# Mutating a nanobody against a Bartonella cobalamin enzyme

The target is cobalt-precorrin 5A hydrolase / precorrin-3B C17-methyltransferase from Bartonella, an enzyme of vitamin B12 synthesis. The sequence used here may be a single domain of it.

Target sequence: MKAKTDMVISSSMPVFVGIGISSSATTGDMEKALEFLEKWNIAVFSTLEGKESNSLILLALQRLAVPLVTFSSEELETMTCFLKNPSDIVFQHKGCHGVAEAAALAASGKGGILLVEKTKIGGLTIAVAG

The site spans a polar loop, a leucine-rich helix and the strand that follows. The binder is a 123-residue nanobody, numbered straight along its chain without an antibody numbering scheme.

Starting nanobody: QVQLQESGGGLVQAGDSLRLSCAASGRTSSIKVMGWFRQAPGKEREFVAASGKRGEYADSVKGRFTISRNNAKNTVYLQMNSLKPEDTAVYYCVADAEIVIPNGRGKVSYLYWGQGTQVTVSS

Predicted complex (target, then binder):
Amino acid sequence: MKAKTDMVISSSMPVFVGIGISSSATTGDMEKALEFLEKWNIAVFSTLEGKESNSLILLALQRLAVPLVTFSSEELETMTCFLKNPSDIVFQHKGCHGVAEAAALAASGKGGILLVEKTKIGGLTIAVAG
Amino acid sequence: QVQLQESGGGLVQAGDSLRLSCAASGRTSSIKVMGWFRQAPGKEREFVAASGKRGEYADSVKGRFTISRNNAKNTVYLQMNSLKPEDTAVYYCVADAEIVIPNGRGKVSYLYWGQGTQVTVSS
């Protein structure tokens, strides 16, 4: 309840955030990422399984007050194989660029597209799908 | 779903030790991670510690605070040694607990909060 009463109303379209975290990521990196994400109506925050105790993940969940979705490496690998079909010559898809894009697309489900491609913020990588 | 109740806060002097406890109830089998945040007056909530394979700590408390968990009692503890006035805050227990989403992709969880317990460290 509290998080929703403080949120700036921007877009009604829900988006799905994916994040990759390296060992060099800092609290400052996450603060910058959260500032960027403030303009979106975020449905879930997603990443690779095993990151649930990571301090930056917990900070993000505290600030966003949204569910966390984690995916196994196997699940994310299915996302990185997008458009590897040679017969799909009308347009080209290079696959997902790492955990952030794969997690965002996996969370958005069928028909989801990247609205924000892989974006590095220090030791973090974020992506937004919708 | 999950309710969290902190205890063990109080007023202590710099250099003292204090142990916080947090008991979980409700759907406790769904809890994946327990941890602690704190909020000093006029400041944003900040991460303190989280239980996991190796415990994770904010830099400001490393070496002084130790998180531990008793799974049988669904309780997490925060042992706070060598307390400083900067540690003065309301300490919140948190739990990341799995929620069931039929036909959902991935594992979905949500972060639950306790009511908080005051720790005051006088110089």

At the start, the binder's CDR1 and CDR2 meet the target's E52–S55 stretch. Framework residues F37, R45, F47 and W113 cover the target helix around L58 and Q62, and CDR3 runs alongside target P67–T70.

Every structure and every effect on binding here is a computational prediction, and none is a measurement. Each mutant is built on the running best and compared with it.

## S109→R, Y110→F and L111→I

These three neighbors sit in CDR3. S109 makes a backbone hydrogen bond with target L68, Y110 rests against target P67, and L111 touches target L61 and Q62.

Computationally, the binder carrying all three binds far less favorably than the starting design, which remains the running best.

The mutant cannot be placed reliably on the target, so there are no new contacts to read. A long charged side chain or an extra branch near the backbone might disturb this stretch, but no single mutation can be blamed.

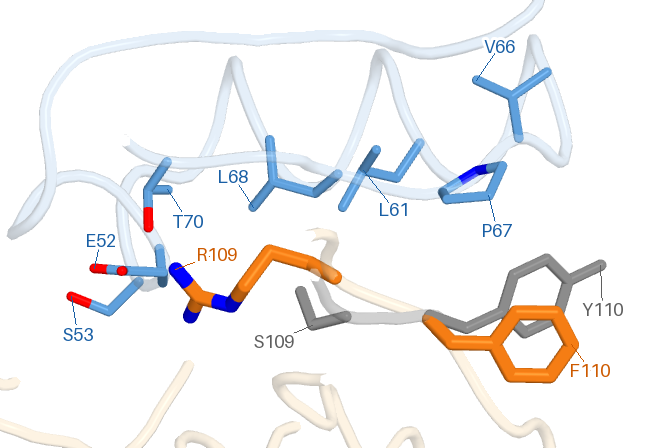
S109→R and Y110→F, overlaid on the earlier pose near target E52, P67 and L68, with old side chains in gray, new ones in orange and target residues in blue. Throughout, dashed lines are the polar contacts of just the one model drawn; the description keeps to bonds found in a majority of the models.

## G55→T

Binder G55 lies in CDR2 and has no lasting contact with the target.

The predicted binding outlook for G55→T is positive, and the mutation joins the running best.

The threonine makes no lasting contact either. Next door, binder R54 gains a backbone hydrogen bond to target S53, while binder K32 loses its salt bridge with target E52. Threonine is less flexible than glycine, so it may help indirectly by settling the loop.

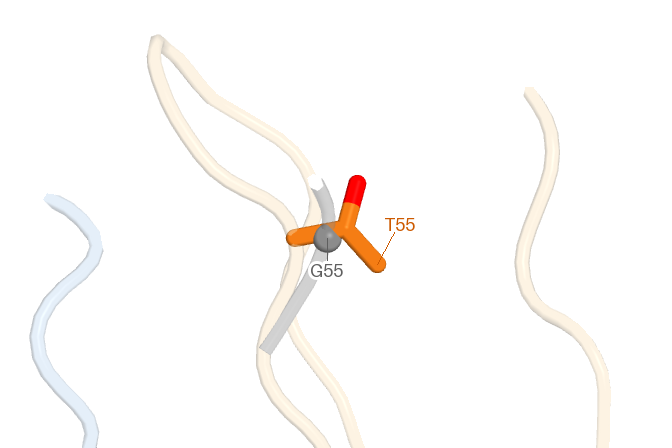
G55→T, with no target residue close enough to be drawn.

## A50→Y

Binder A50, at the base of CDR2, only grazes target S53 and L58.

In silico, the A50→Y variant's affinity falls far below that of the running best, and alanine stays.

The tyrosine lies against target S53, N54, S55 and L58 and hydrogen-bonds to the backbone of S53 and N54. However, binder F37 loses target L59, binder F47 loses target L58, and the bond from binder R54 disappears. The ring probably wedges into a space too small for it, adding its own contacts at its neighbors' expense.

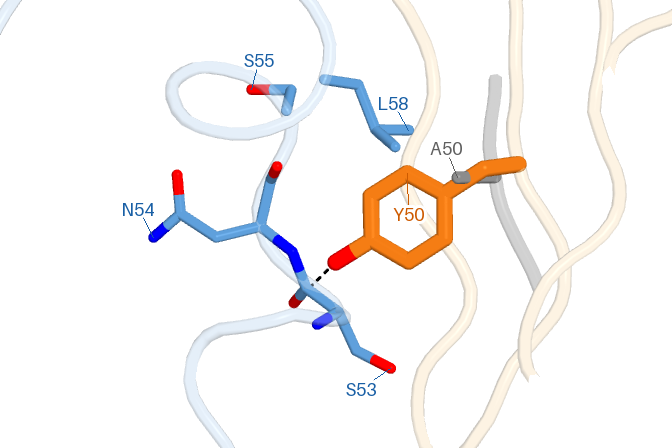
A50→Y beside target S53, N54, S55 and L58.

## K107→R

Binder K107, in CDR3, pairs with target T70 through a backbone hydrogen bond.

The predicted effect of K107→R is stronger binding, and the mutation is carried forward.

Arginine keeps that pairing, adds further hydrogen bonding to the T70 backbone, and forms salt bridges with target E49 and E75. Binder R105 also settles against target F71. Arginine's broad charged tip suits nearby acids, which may explain the gain in this design, though such exposed pairings can be fragile.

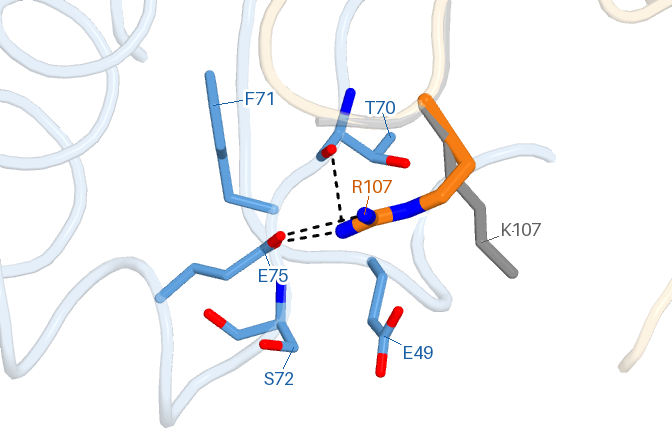
K107→R with target E49, T70 and E75.

## K32→L, D96→L and G104→M

Binder K32 in CDR1 and G104 in CDR3 have no steady partner at this point. D96, also in CDR3, brushes target E52, L61 and L68.

Computationally, the triple mutant binds more favorably than the running best and takes its place.

L96 now sits against target E52, L32 lightly touches the same residue, and M104 lies on target V69. Binder I101 picks up target P67. In exchange, binder R105 loses its close contact with F71, and R107 gives up E49 and its extra bonding to T70. Removing an acid from beside a glutamate and two leucines plausibly helps, as does covering a valine with methionine, but the credit belongs to the set.

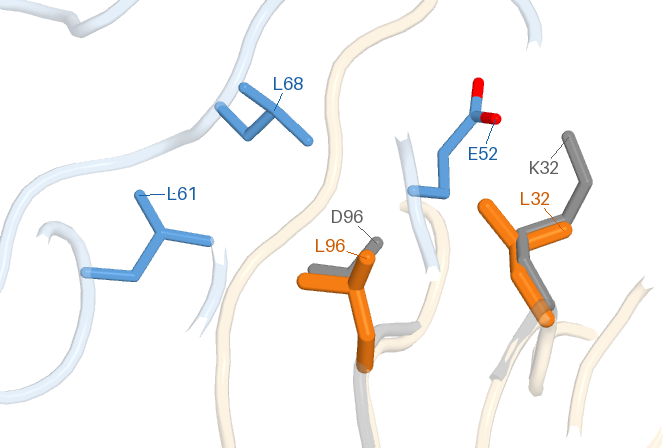
D96→L and K32→L near target E52, L61 and L68.

## A50→S, L96→V and V108→L

Binder A50 skims target S53 and L58, L96 leans on target E52, and CDR3's V108 covers target V69.

The predicted binding outlook for this trio is neutral, so the running best is unchanged.

S50 hydrogen-bonds to the target S53 backbone, V96 only just reaches target E52 and L58, and L108 moves to target P67, which binder I101 leaves. Binder G106 gains a backbone hydrogen bond to target E75. Small gains and losses may cancel. Serine appears to fit at position 50 where tyrosine does not, which points to a size limit.

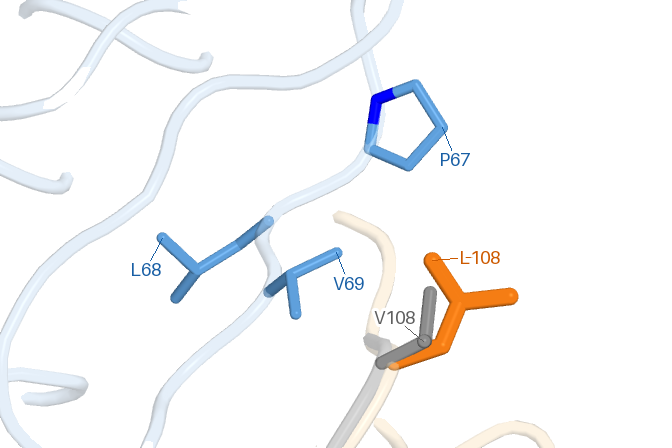
V108→L alongside target P67, L68 and V69.

## L96→P, R105→Q and S109→G

All three lie in CDR3. L96 contacts target E52, R105 grazes target V69, F71, T78 and A106, and S109 bonds to the target L68 backbone.

In silico, this variant's affinity drops steeply relative to the running best, and the mutations are discarded.

The binder shifts on the target. P96 meets target L58 and L61, Q105 meets target F71, and G109 keeps the backbone bond. Binder L32 and V33 rearrange along target E52–S55, while framework F37 and R45 lose target L59 and Q62. Proline restricts a backbone and glycine loosens it, so either could reshape CDR3, though neither is tested alone.

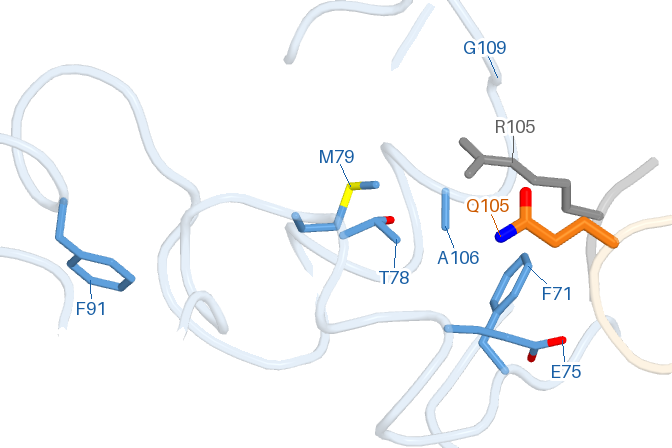
R105→Q near target F71, E75, T78 and A106.

## R54→G, R107→Q and Y110→K

Binder R54 makes a backbone hydrogen bond to target S53. R107's only steady contact is now its backbone pairing with target T70, and Y110 lies over target V66 and P67.

Binding is expected to get neither stronger nor weaker, and none of the three is kept.

G54 retains just a light touch on S53, Q107 preserves the pairing, and K110 has no stable partner. Losing the tyrosine's contacts without an evident cost suggests they are dispensable, unless another mutation compensates.

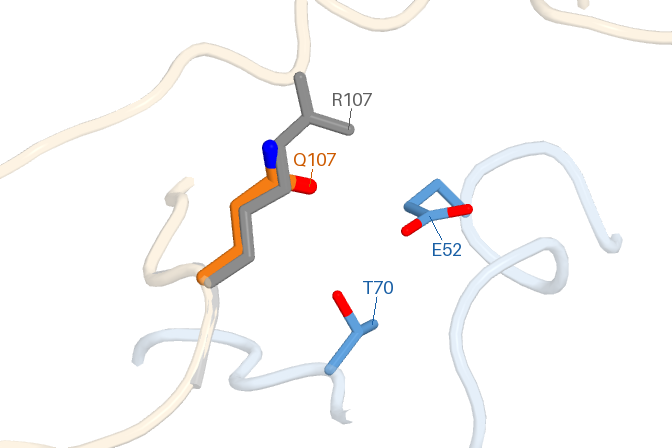
R107→Q with target E52 and T70.

## I101→L

Binder I101, in CDR3, rests on target P67.

Computationally, the binder carrying I101→L binds about as well as the running best, which keeps its isoleucine.

Leucine touches the same proline. The two side chains match in size and are similarly nonpolar, so branching seems to matter little here.

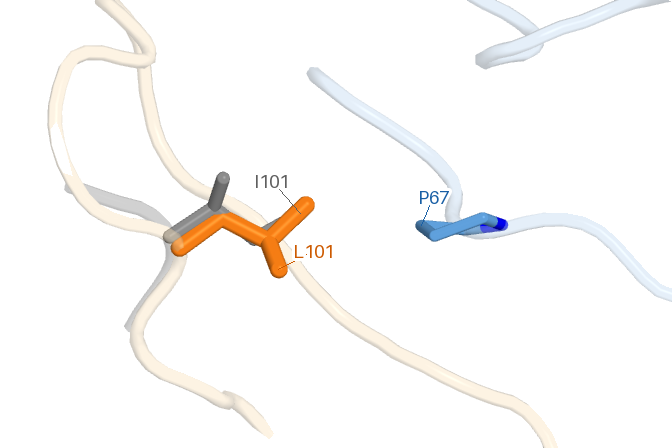
I101→L against target P67.

## R107→S

Binder R107 holds target T70 backbone to backbone.

The predicted binding outlook for R107→S is neutral, and arginine stays.

Serine makes the same bond despite being short and uncharged. Whatever arginine offered when it first replaced lysine, the current design does not seem to rely on its charge.

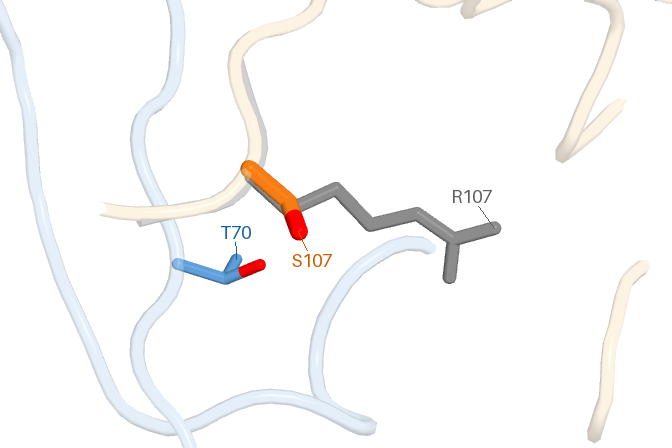
R107→S opposite target T70.

## E56→P

Binder E56, in CDR2, touches target N54 and hydrogen-bonds with target S55, including its backbone.

In silico, the E56→P variant's affinity is on par with the running best, and it is not adopted.

Proline sits against S55 without those bonds, and binder F47 loses target L58. Exposed hydrogen bonds compete with water and may be worth little, although the contacts do not fully explain why these losses are tolerated.

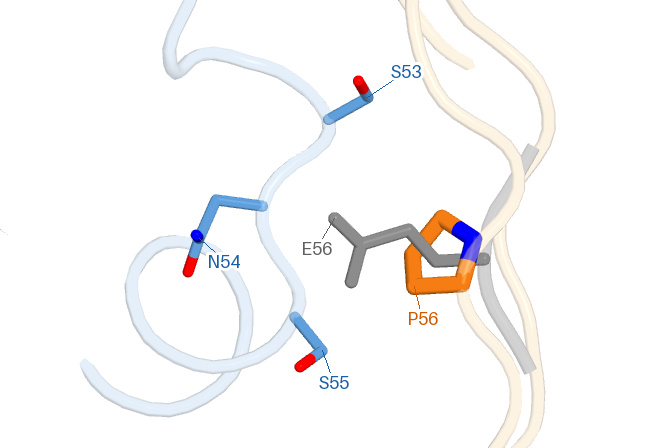
E56→P beside target S53, N54 and S55.

## S109→L

Binder S109 meets the target through its backbone bond with L68.

The expected effect of S109→L is no real change in binding, so serine remains.

Leucine keeps the bond and adds contact with target E52 and L68, while binder I101 loses target P67. There is apparently room for a larger nonpolar side chain here, but filling it brings no net predicted benefit.

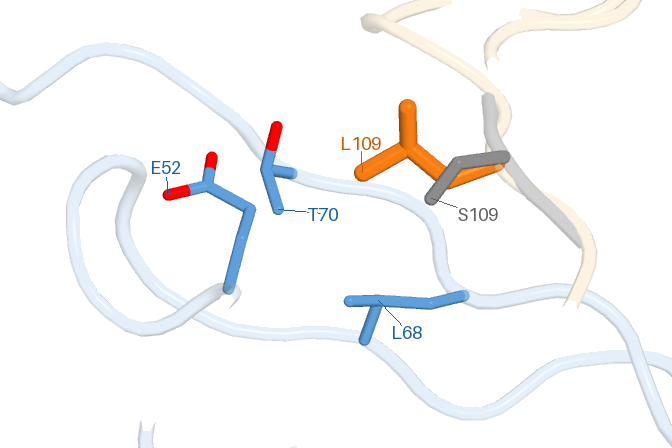
S109→L near target E52, L68 and T70.

## R107→N

The starting point is again binder R107 and its backbone pairing with target T70.

Computationally, the binder carrying R107→N binds comparably to the running best, which stands.

Asparagine preserves the pairing, as glutamine and serine do. In this background, the position seems to contribute mainly through its backbone.

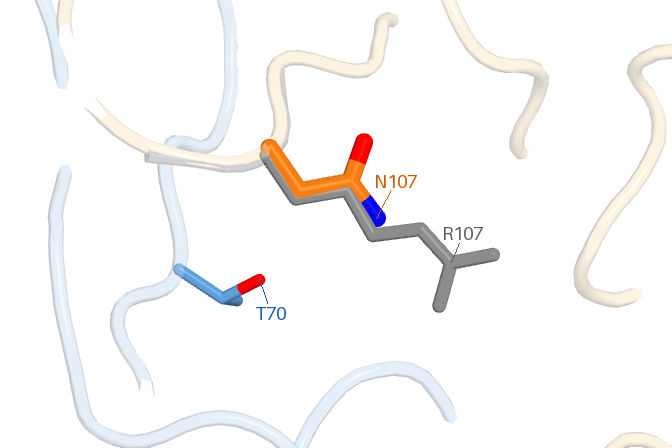
R107→N opposite target T70.

## I101→M, G106→A and S109→L

In CDR3, I101 touches target P67, G106 lies lightly along target V69, T70, F71 and E75, and S109 pairs with target L68.

The predicted binding outlook for this combination is negative, and it is set aside.

M101 finds no steady partner, A106 presses on target F71, and L109 makes the same contacts as it does alone. Binder M104 loses target V69. Since S109→L alone is neutral, suspicion falls on the other two mutations or on their interplay with it. An added methyl at 106 could nudge the loop off the strand.

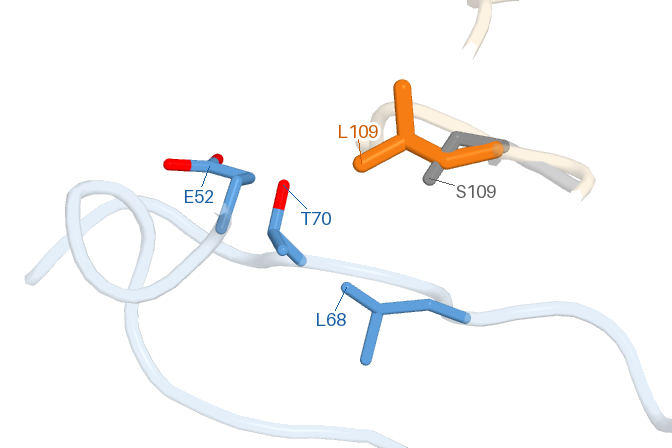
S109→L, within the triple mutant, near target E52, L68 and T70.

## E56→D, L96→E and G106→D

Binder E56 engages target N54 and S55, L96 lies against target E52, and G106 sits close to target V69–F71 and E75.

In silico, this variant's affinity declines sharply relative to the running best, and it is dropped.

No dependable binding pose emerges. Judging from the earlier structure, the new acids at 96 and 106 would face target E52 and E75. Charge repulsion is therefore a reasonable guess, though the mutations are not separated.

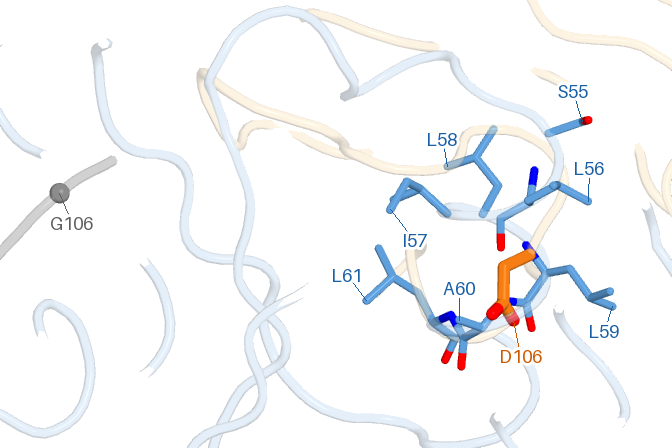
G106→D, overlaid on the earlier pose, with target residues S55 through L61.

## What the predictions favor at this site

The best design overall carries K32→L, G55→T, D96→L, G104→M and K107→R. It is predicted to bind far better than the starting nanobody, with a confidently modelled interface.

Final nanobody: QVQLQESGGGLVQAGDSLRLSCAASGRTSSILVMGWFRQAPGKEREFVAASGKRTEYADSVKGRFTISRNNAKNTVYLQMNSLKPEDTAVYYCVALAEIVIPNMRGRVSYLYWGQGTQVTVSS

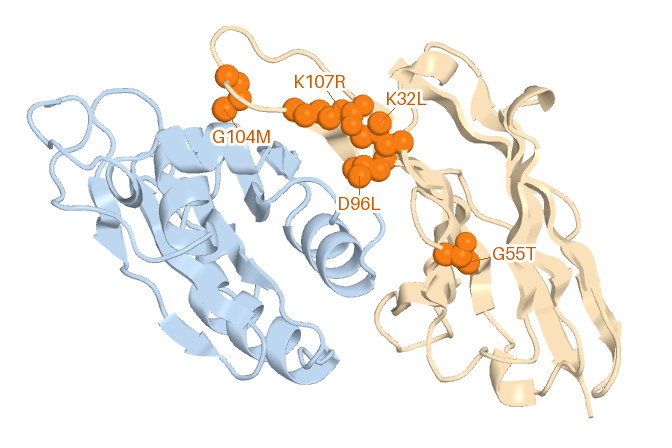
The whole final complex, with the target in pale blue, the binder in pale orange and the side chains that differ from the start as orange spheres.

The modelled interface rests on the target's helix and its neighboring strand. Binder F37, F47, R45, L111 and W113 cover target L58, L59, L61 and Q62, mostly with aromatic or nonpolar side chains. None is mutated alone, but framework contacts with this helix slip in both of the severe losses that still yield a pose. At the edge, binder E44 forms a salt bridge with target R63, though it also lies near the like-charged E31.

Along the strand, binder positions 107 and 109 pair with the target T70 and L68 backbones. Arginine beats lysine at 107 when introduced, but neutral polar residues do about as well later, and 109 accepts serine or leucine. The predictions favor nonpolar cover for target P67 and V69, with isoleucine or leucine at binder 101, methionine at 104 and valine at 108.

Around the target's polar loop, they favor keeping V33, a small residue at 50, threonine over glycine at 55 and, as part of a set, leucines at 32 and 96.

The clearest thing to avoid is a bulky ring at binder 50. On weaker evidence from combined mutations, the predictions also discourage acids at 96 and 106, replacing G106, proline at 96 together with glycine at 109, and changing 109–111 all at once.